Interviewer: The target is a KIX domain-containing protein from Pectinophora gossypiella: MSGHIQSTELKHWHETVPNELRQHLVHTIVQSIIPGTQKATLIEPRLQNVVNFARSIEEDYYAASSSRSEYYRCIADKVYQFVKEMENIREGCRNQDIYEDITDRLARL

The starting binder is a nanobody: QVQLQESGGGLVQAGGSLRLSCAASGSISSNNNMGWYRQAPGKEREFVAGIGVGDFTFYADSVKGRFTISRDNAKNTVYLQMNSLKPEDTAVYYCAVLLDEDNPVALLRPRAIDYWGQGTQVTVSS

The two are predicted to dock like this:
């Protein structure tokens, strides 16, 4: 879909990024926030706020970036940040506690 | 099925350089995503550098400006040039492949990786 919820301008590089890739990137962001197990699935209704948050991040970078490389890099930087935060939490917590802590954090956004 | 063979690890002085290589064989194409990871004693395996579709590259903050990932598609080989090495870079370095060609960002998640190499030790002395 070439139309963007958050953008009023079609950029040339957008033509090289199909909607399926945008969806994969949103899912990657979601999975970097949820603990590294498949127990917290993307279809969980309580996690819809996480999905909406991840989508808003992707939409902002898609609209603001000047190139496909900048877009990927911005998303990669954000995913990297989440992965590092989750690694630190896991080393100090049990998996169940990690899930609850993430949910509490995202409820404050 | 994919096999990965790392080489180039060793002992080096702080400030020195090393170049790691990872030859991939089996069911792999030049469009697959590849990356380098490292694991220090007592720590979890962490992302170091990735290279994906269109030769898009990205790096962990701790190595930006010092490490360069590249690949030779004709040889299905990925390289990690490591310059200005620090004692903190001491770790076992692993090569990895992610078969999801559309999503190179998933390289940032070790749990998303499809195939791992055996690892090569890099030791940086002060």
């Amino acid at each position: 879909m070439s139309g963007h919820i958050q953008s009023t301008e079609l950029k040339h590089w957008h033509e090289t990024v199909p909607n399926e890739l945008r969806q994969h990137l949103v899912h990657t962001i979601v999975q970097s926030i949820i603990p590294g197990t498949q127990k917290a699935t993307l279809i969980e209704p309580r996690l819809q706020n996480v999905v909406n948050f991840a989508r808003s991040i992707e939409e902002d970078y898609y609209a603001a970036s000047s190139s496909r490389s900048e877009y990927y890099r911005c998303i990669a930087d954000k995913v990297y940040q989440f992965v590092k935060e989750m690694e630190n939490i896991r080393e100090g917590c049990r998996n169940q506690d990690i899930y609850e802590d993430i949910t509490d954090r995202l409820a404050r956004l | 099925q994919v096999q990965l063979q790392e080489s180039g690890g060793g002992l080096v002085q702080a400030g020195g350089s090393l170049r790691l290589s990872c030859a991939a064989s089996g069911s792999i194409s030049s469009n697959n995503n590849m990356g380098w990871y490292r694991q220090a004693p007592g720590k979890e395996r962490e992302f170091v550098a990735g290279i994906g579709v269109g030769d898009f590259t990205f790096y962990a903050d701790s190595v930006k400006g010092r490490f360069t990932i590249s690949r030779d598609n004709a040889k299905n080989t990925v390289y990690l040039q490591m310059n200005s090495l620090k004692p903190e870079d001491t770790a076992v370095y692993y090569c990895a492949v992610l078969l999801d060609e559309d999503n190179p960002v998933a390289l940032l998640r070790p749990r998303a990786i499809d195939y791992w190499g055996q690892g090569t030790q890099v030791t940086v002395s002060s």

With both chains numbered sequentially, not by an antibody scheme, how does it sit?

Designer: It lies against a mostly helical surface. In CDR3, V105 and L108 cover a nonpolar patch made of target L25, I75, A76, V79 and Y80. F56 in CDR2 rests on target Y72 and R73, while framework E44 and E46 form salt bridges with target R90 and K84. All structures and changes in binding here are computed, not measured.

Interviewer: What does N to S at position 103, in CDR3, do?

Designer: Computed binding goes down. N103 lies against target H24 and hydrogen bonds to T28. Serine may be too short to do the same, though the mutant has no reliable pose to confirm that.

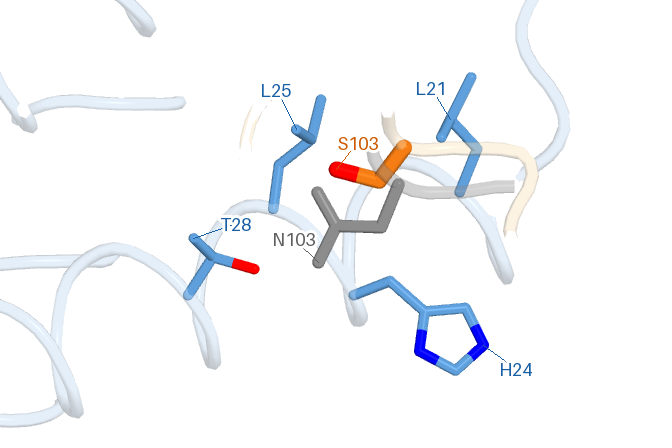
N to S at position 103 near target L21, H24, L25 and T28, with the old side chain gray, the new one orange and target residues blue. Here and below, any dashes link polar atoms that lie close in one sampled model; the description keeps to bonds found in a majority of the models.

Interviewer: And V to Y at position 105, in the same loop?

Designer: That is predicted to weaken binding greatly. V105 nestles among target L25, I75, A76 and V79. The mutant's placement is uncertain, but a large ring with a hydroxyl probably cannot fit a nonpolar hollow that suits valine.

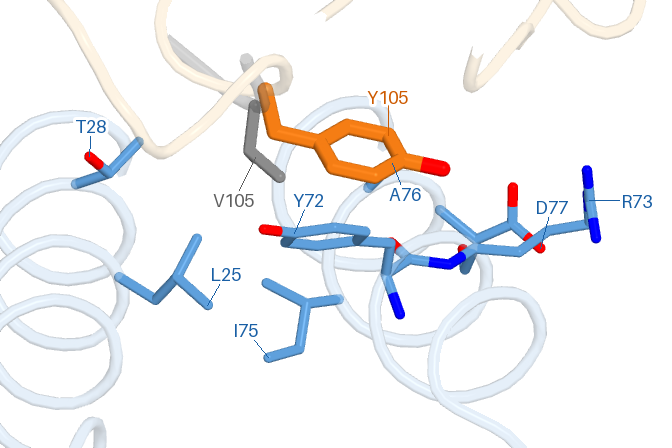
V to Y at position 105, laid onto the earlier design's pose, with target L25, Y72, I75 and A76.

Interviewer: What about G to D at position 54, in CDR2?

Designer: Predicted binding is stronger, and this becomes the running best. Glycine has no steady contact, whereas aspartate brushes target R68 and Y72. Binder N103 also gains a hydrogen bond to the backbone of target H24. A negative charge near R68 plausibly helps, though the contact is light.

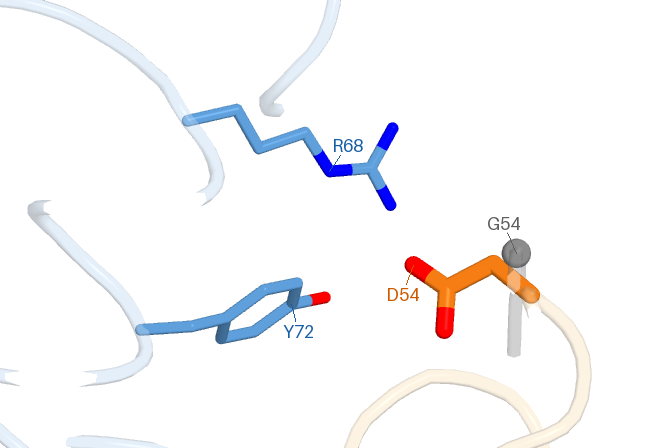
G to D at position 54, with target R68 and Y72.

Interviewer: Nearby, how does F to Y at position 56 fare?

Designer: It brings a large predicted loss. F56 lies on target Y72 and R73, and the mutant cannot be placed with confidence. Only a hydroxyl is added, so perhaps it lacks room or a hydrogen-bonding partner.

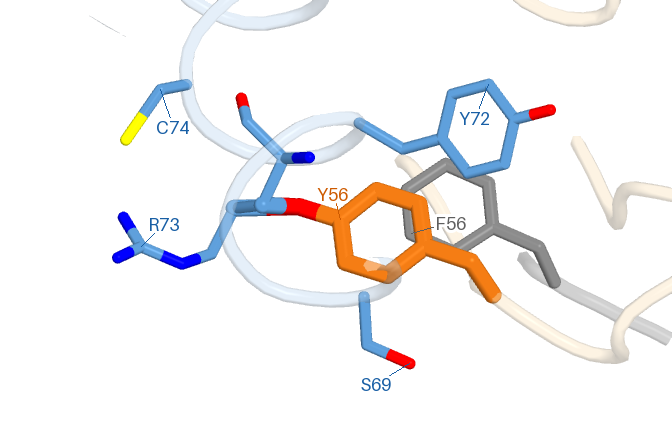
F to Y at position 56, with target S69, Y72, R73 and C74.

Interviewer: Staying in CDR2, what about F to L at position 58?

Designer: Computed binding goes up sharply, making this the running best, with D54 retained. F58 by now only grazes target R73, and leucine only grazes A76, while binder D102 gains contact with target H24. So little change hardly explains the gain, though a smaller side chain may let the loops settle better.

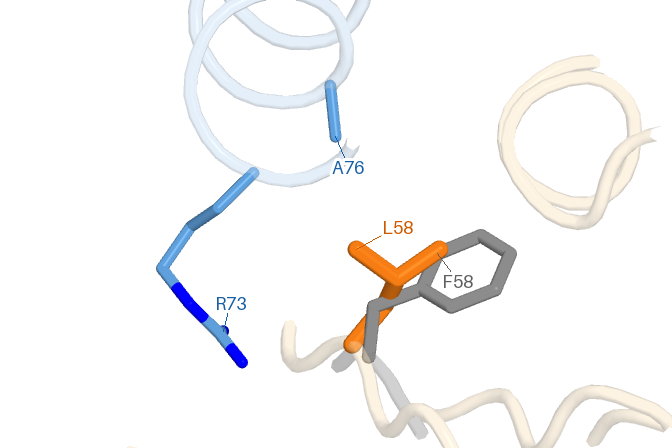
F to L at position 58, with target R73 and A76.

Interviewer: Back in CDR3, what follows from A to R at position 106?

Designer: This mutant is predicted to bind far more weakly. Alanine just reaches target T28, and arginine presses against it. Binder D102 trades its hold on target H24 for a backbone hydrogen bond to Y72. The new positive charge is close in sequence to binder R109 and may unsettle the loop.

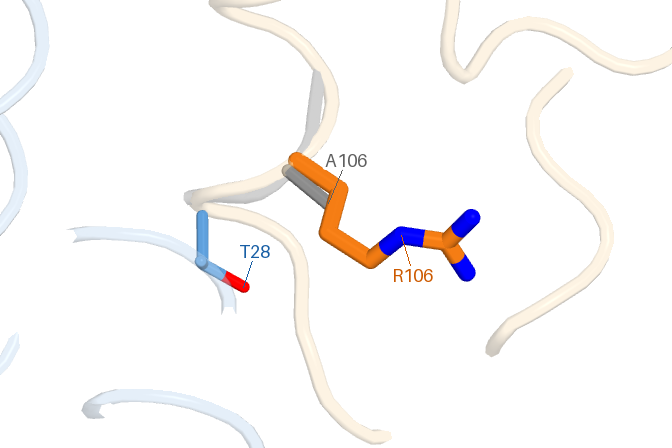
A to R at position 106, with target T28.

Interviewer: What does N to Y at position 103 give?

Designer: A large predicted loss. In the running best, N103 sits against target L25. Tyrosine lies on L21 and H24 instead, and binder D102 loses its contacts with both, so the ring seems to displace its neighbor. With serine also unfavorable, asparagine's size and polarity appear to suit this spot.

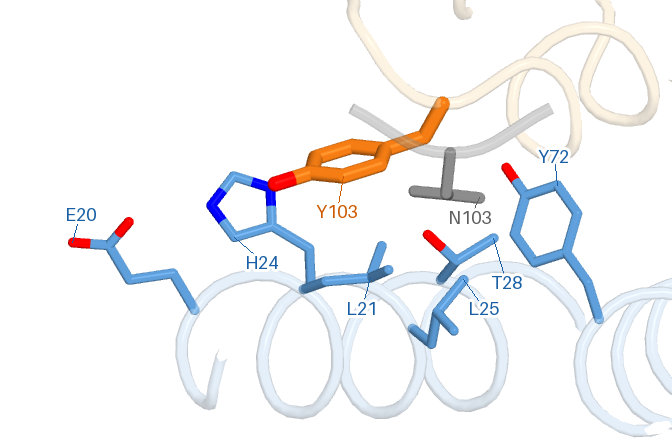
N to Y at position 103, with target L21, H24, L25 and T28.

Interviewer: How about L to P at position 108, also in CDR3?

Designer: Predicted binding is about the same, so leucine stays. Proline keeps target V79 and Y80 but lets go of A76. Binder T57 loses its backbone hydrogen bond to target R73, while binder F47 reaches Y80 and D54 forms a salt bridge with R68. These shifts may roughly cancel.

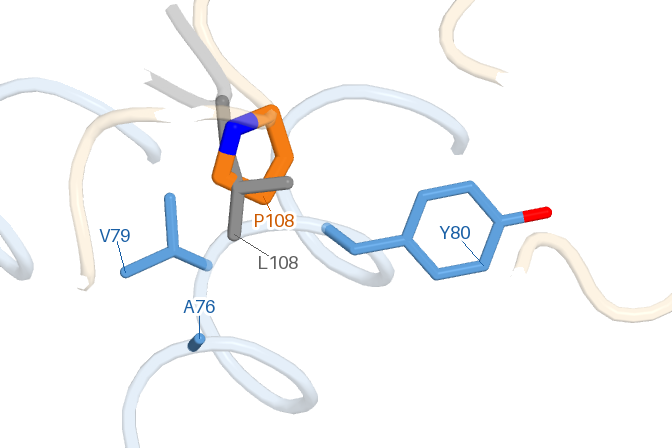
L to P at position 108, with target A76, V79 and Y80.

Interviewer: And P to G at position 104, in that loop?

Designer: Computed binding drops. Proline rests on target Y72, while glycine makes no lasting contact. Losing the ring removes nonpolar surface and probably loosens the loop next to binder V105.

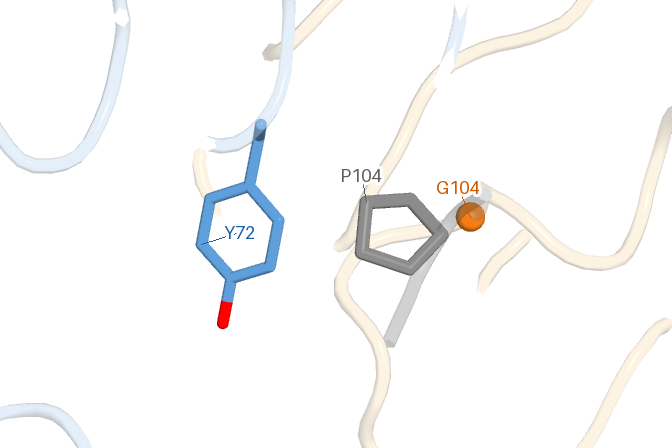
P to G at position 104, with target Y72.

Interviewer: What happens with F to L at position 56?

Designer: It is predicted to weaken binding. F56 spans target S69, Y72 and R73, but leucine reaches only Y72. Binder D102 also shifts from target H24 to Y72. A flat aromatic face seems to cover this surface better than a branched side chain.

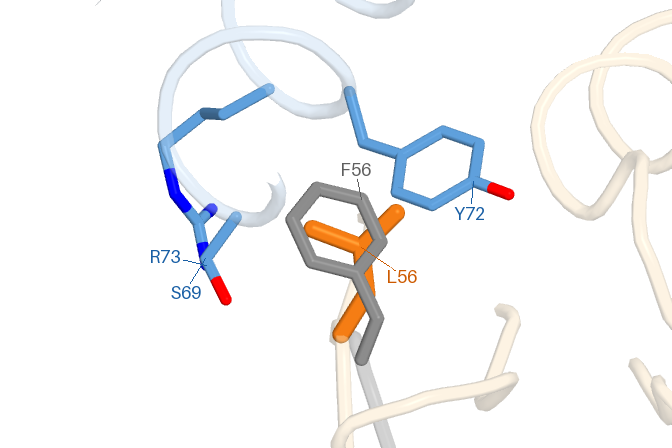
F to L at position 56, with target S69, Y72 and R73.

Interviewer: What about A to K at position 106?

Designer: Predicted binding is weaker, though the loss is smaller than with arginine. Lysine likewise turns alanine's faint touch on target T28 into fuller contact, and binder D102 again leaves H24 for Y72. A long, positive side chain seems poorly accommodated in this version of the loop.

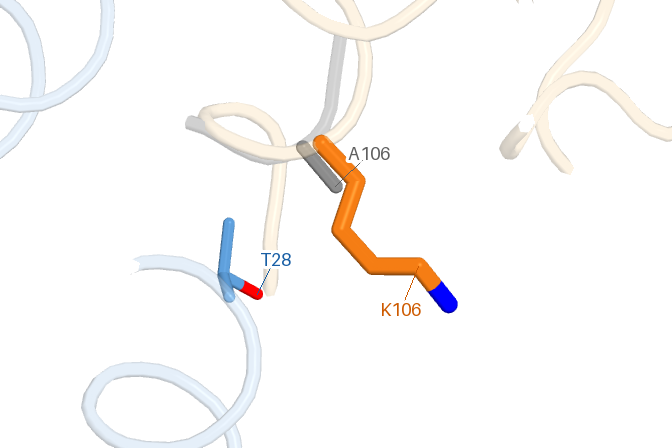
A to K at position 106, with target T28.

Interviewer: How does F to Y at position 56 fare now that L58 is present?

Designer: Computed binding again falls steeply. Phenylalanine's fit against target S69, Y72 and R73 gives way to an uncertain pose. Together with the leucine result, this suggests the site prefers an aromatic ring without a polar tip.

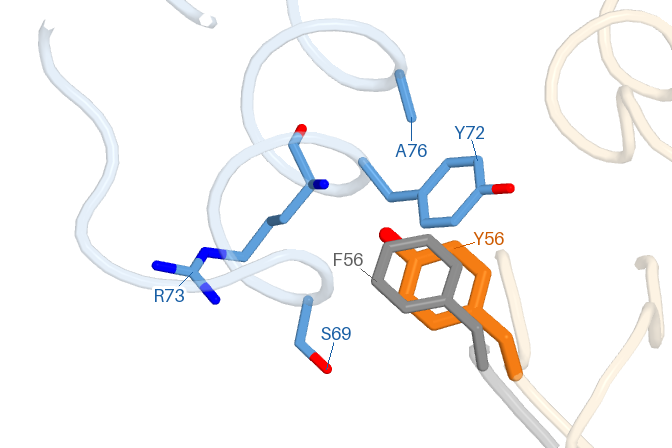
F to Y at position 56, with target S69, Y72, R73 and A76.

Interviewer: And L to W at position 108?

Designer: The mutant is predicted to bind much more weakly. Leucine fits against target A76, V79 and Y80, whereas tryptophan yields no dependable pose. Since the smaller proline is tolerated, excess bulk is the likely problem.

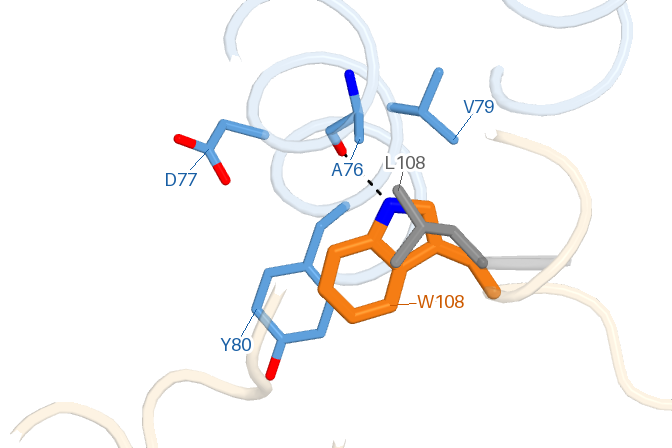
L to W at position 108, with target A76, D77, V79 and Y80.

Interviewer: Next door, what does R to L at position 109 do?

Designer: It gives a predicted gain and joins D54 and L58 in the running best. Arginine lies on target Q31 and S32 and hydrogen bonds to Q31. Leucine gives up that bond but keeps both contacts and adds T28, while binder R111 gains target P35. A compact nonpolar side chain may suit this uncharged stretch better. Binder D102 moves from target H24 to Y72 here too, so that shift alone cannot account for the earlier losses.

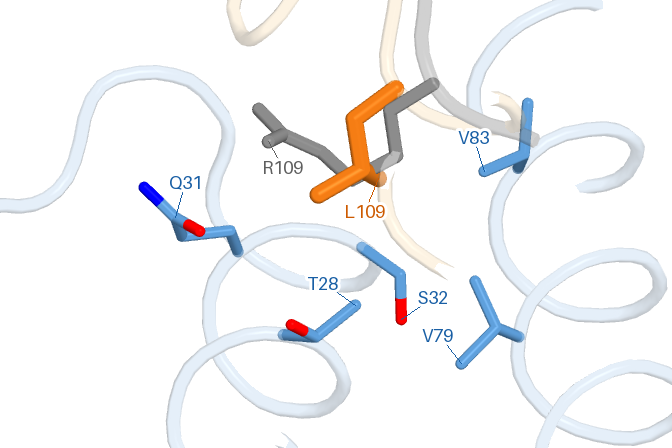
R to L at position 109, with target T28, Q31, S32, V79 and V83.

Interviewer: With L109 in place, what about A to R at position 106?

Designer: Computed binding is essentially unchanged, so alanine stays. Arginine again makes fuller contact with target T28 than alanine does, but nothing else shifts. Its earlier cost therefore seems to depend on having R109 nearby, perhaps through crowding or charge repulsion.

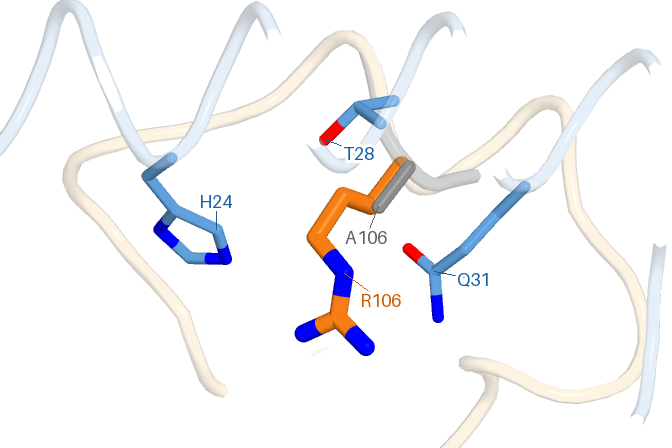
A to R at position 106, with target H24, T28 and Q31.

Interviewer: What comes of D to G at position 55, in CDR2?

Designer: There is no real predicted change, and aspartate is kept. Neither residue holds a steady contact with the target. Binder F56 picks up target A76, without evident benefit.

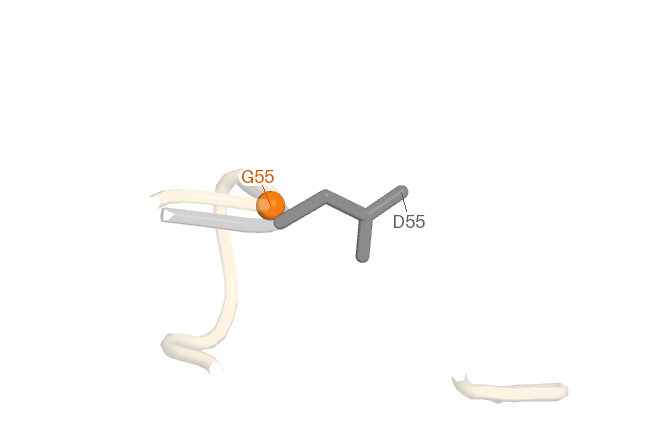
D to G at position 55, with no target residue close enough to be drawn.

Interviewer: And N to I at the binder's position 31, in CDR1?

Designer: Predicted binding stays level, and the mutation is not carried forward. Neither side chain engages the target consistently, so the added nonpolar surface presumably has nothing to cover.

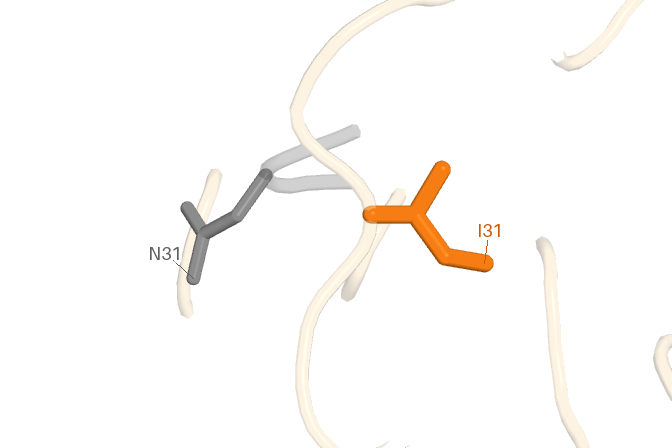
N to I at position 31, with the old binder laid onto the new pose and no target residue close enough to be drawn.

Interviewer: Which design is best overall?

Designer: The one combining G to D at position 54, F to L at position 58 and R to L at position 109. It is predicted to bind far more tightly than the start, with a confidently modelled interface.

Its sequence is: QVQLQESGGGLVQAGGSLRLSCAASGSISSNNNMGWYRQAPGKEREFVAGIGVDDFTLYADSVKGRFTISRDNAKNTVYLQMNSLKPEDTAVYYCAVLLDEDNPVALLLPRAIDYWGQGTQVTVSS

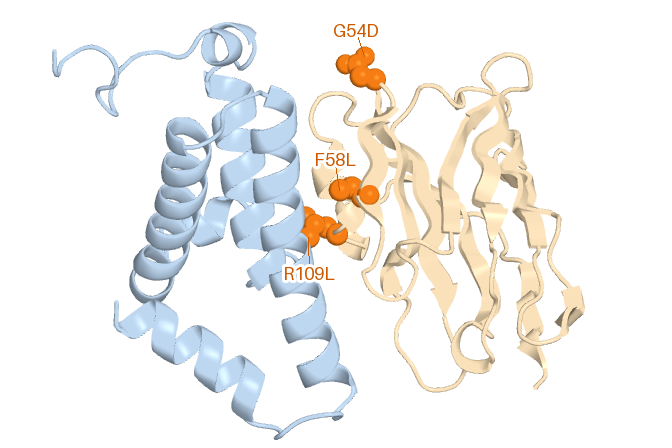
The whole final complex, with the target pale blue, the binder pale orange and side chains that differ from the start as orange spheres.

Interviewer: So what does this target want from a binder?

Designer: The predictions favor modestly sized nonpolar side chains in CDR3: valine at 105 against target L25, T28, A76 and V79, leucine at 108 against A76, V79 and Y80, and leucine at 109 along T28, Q31 and S32. They also favor asparagine at 103, hydrogen bonded to target T28, and proline at 104. In CDR2 they prefer phenylalanine at 56 on target Y72 and R73, aspartate at 54, and leucine over phenylalanine at 58.

Around that core, binder T57 and D61 make backbone hydrogen bonds with target R73 and Y80, and binder E44 and E46 pair with R90 and K84, though no mutant tests these.

The predictions argue against large aromatic rings at 103, 105 and 108, tyrosine or leucine at 56, serine at 103, glycine at 104, and a long positive side chain at 106 while 109 is arginine.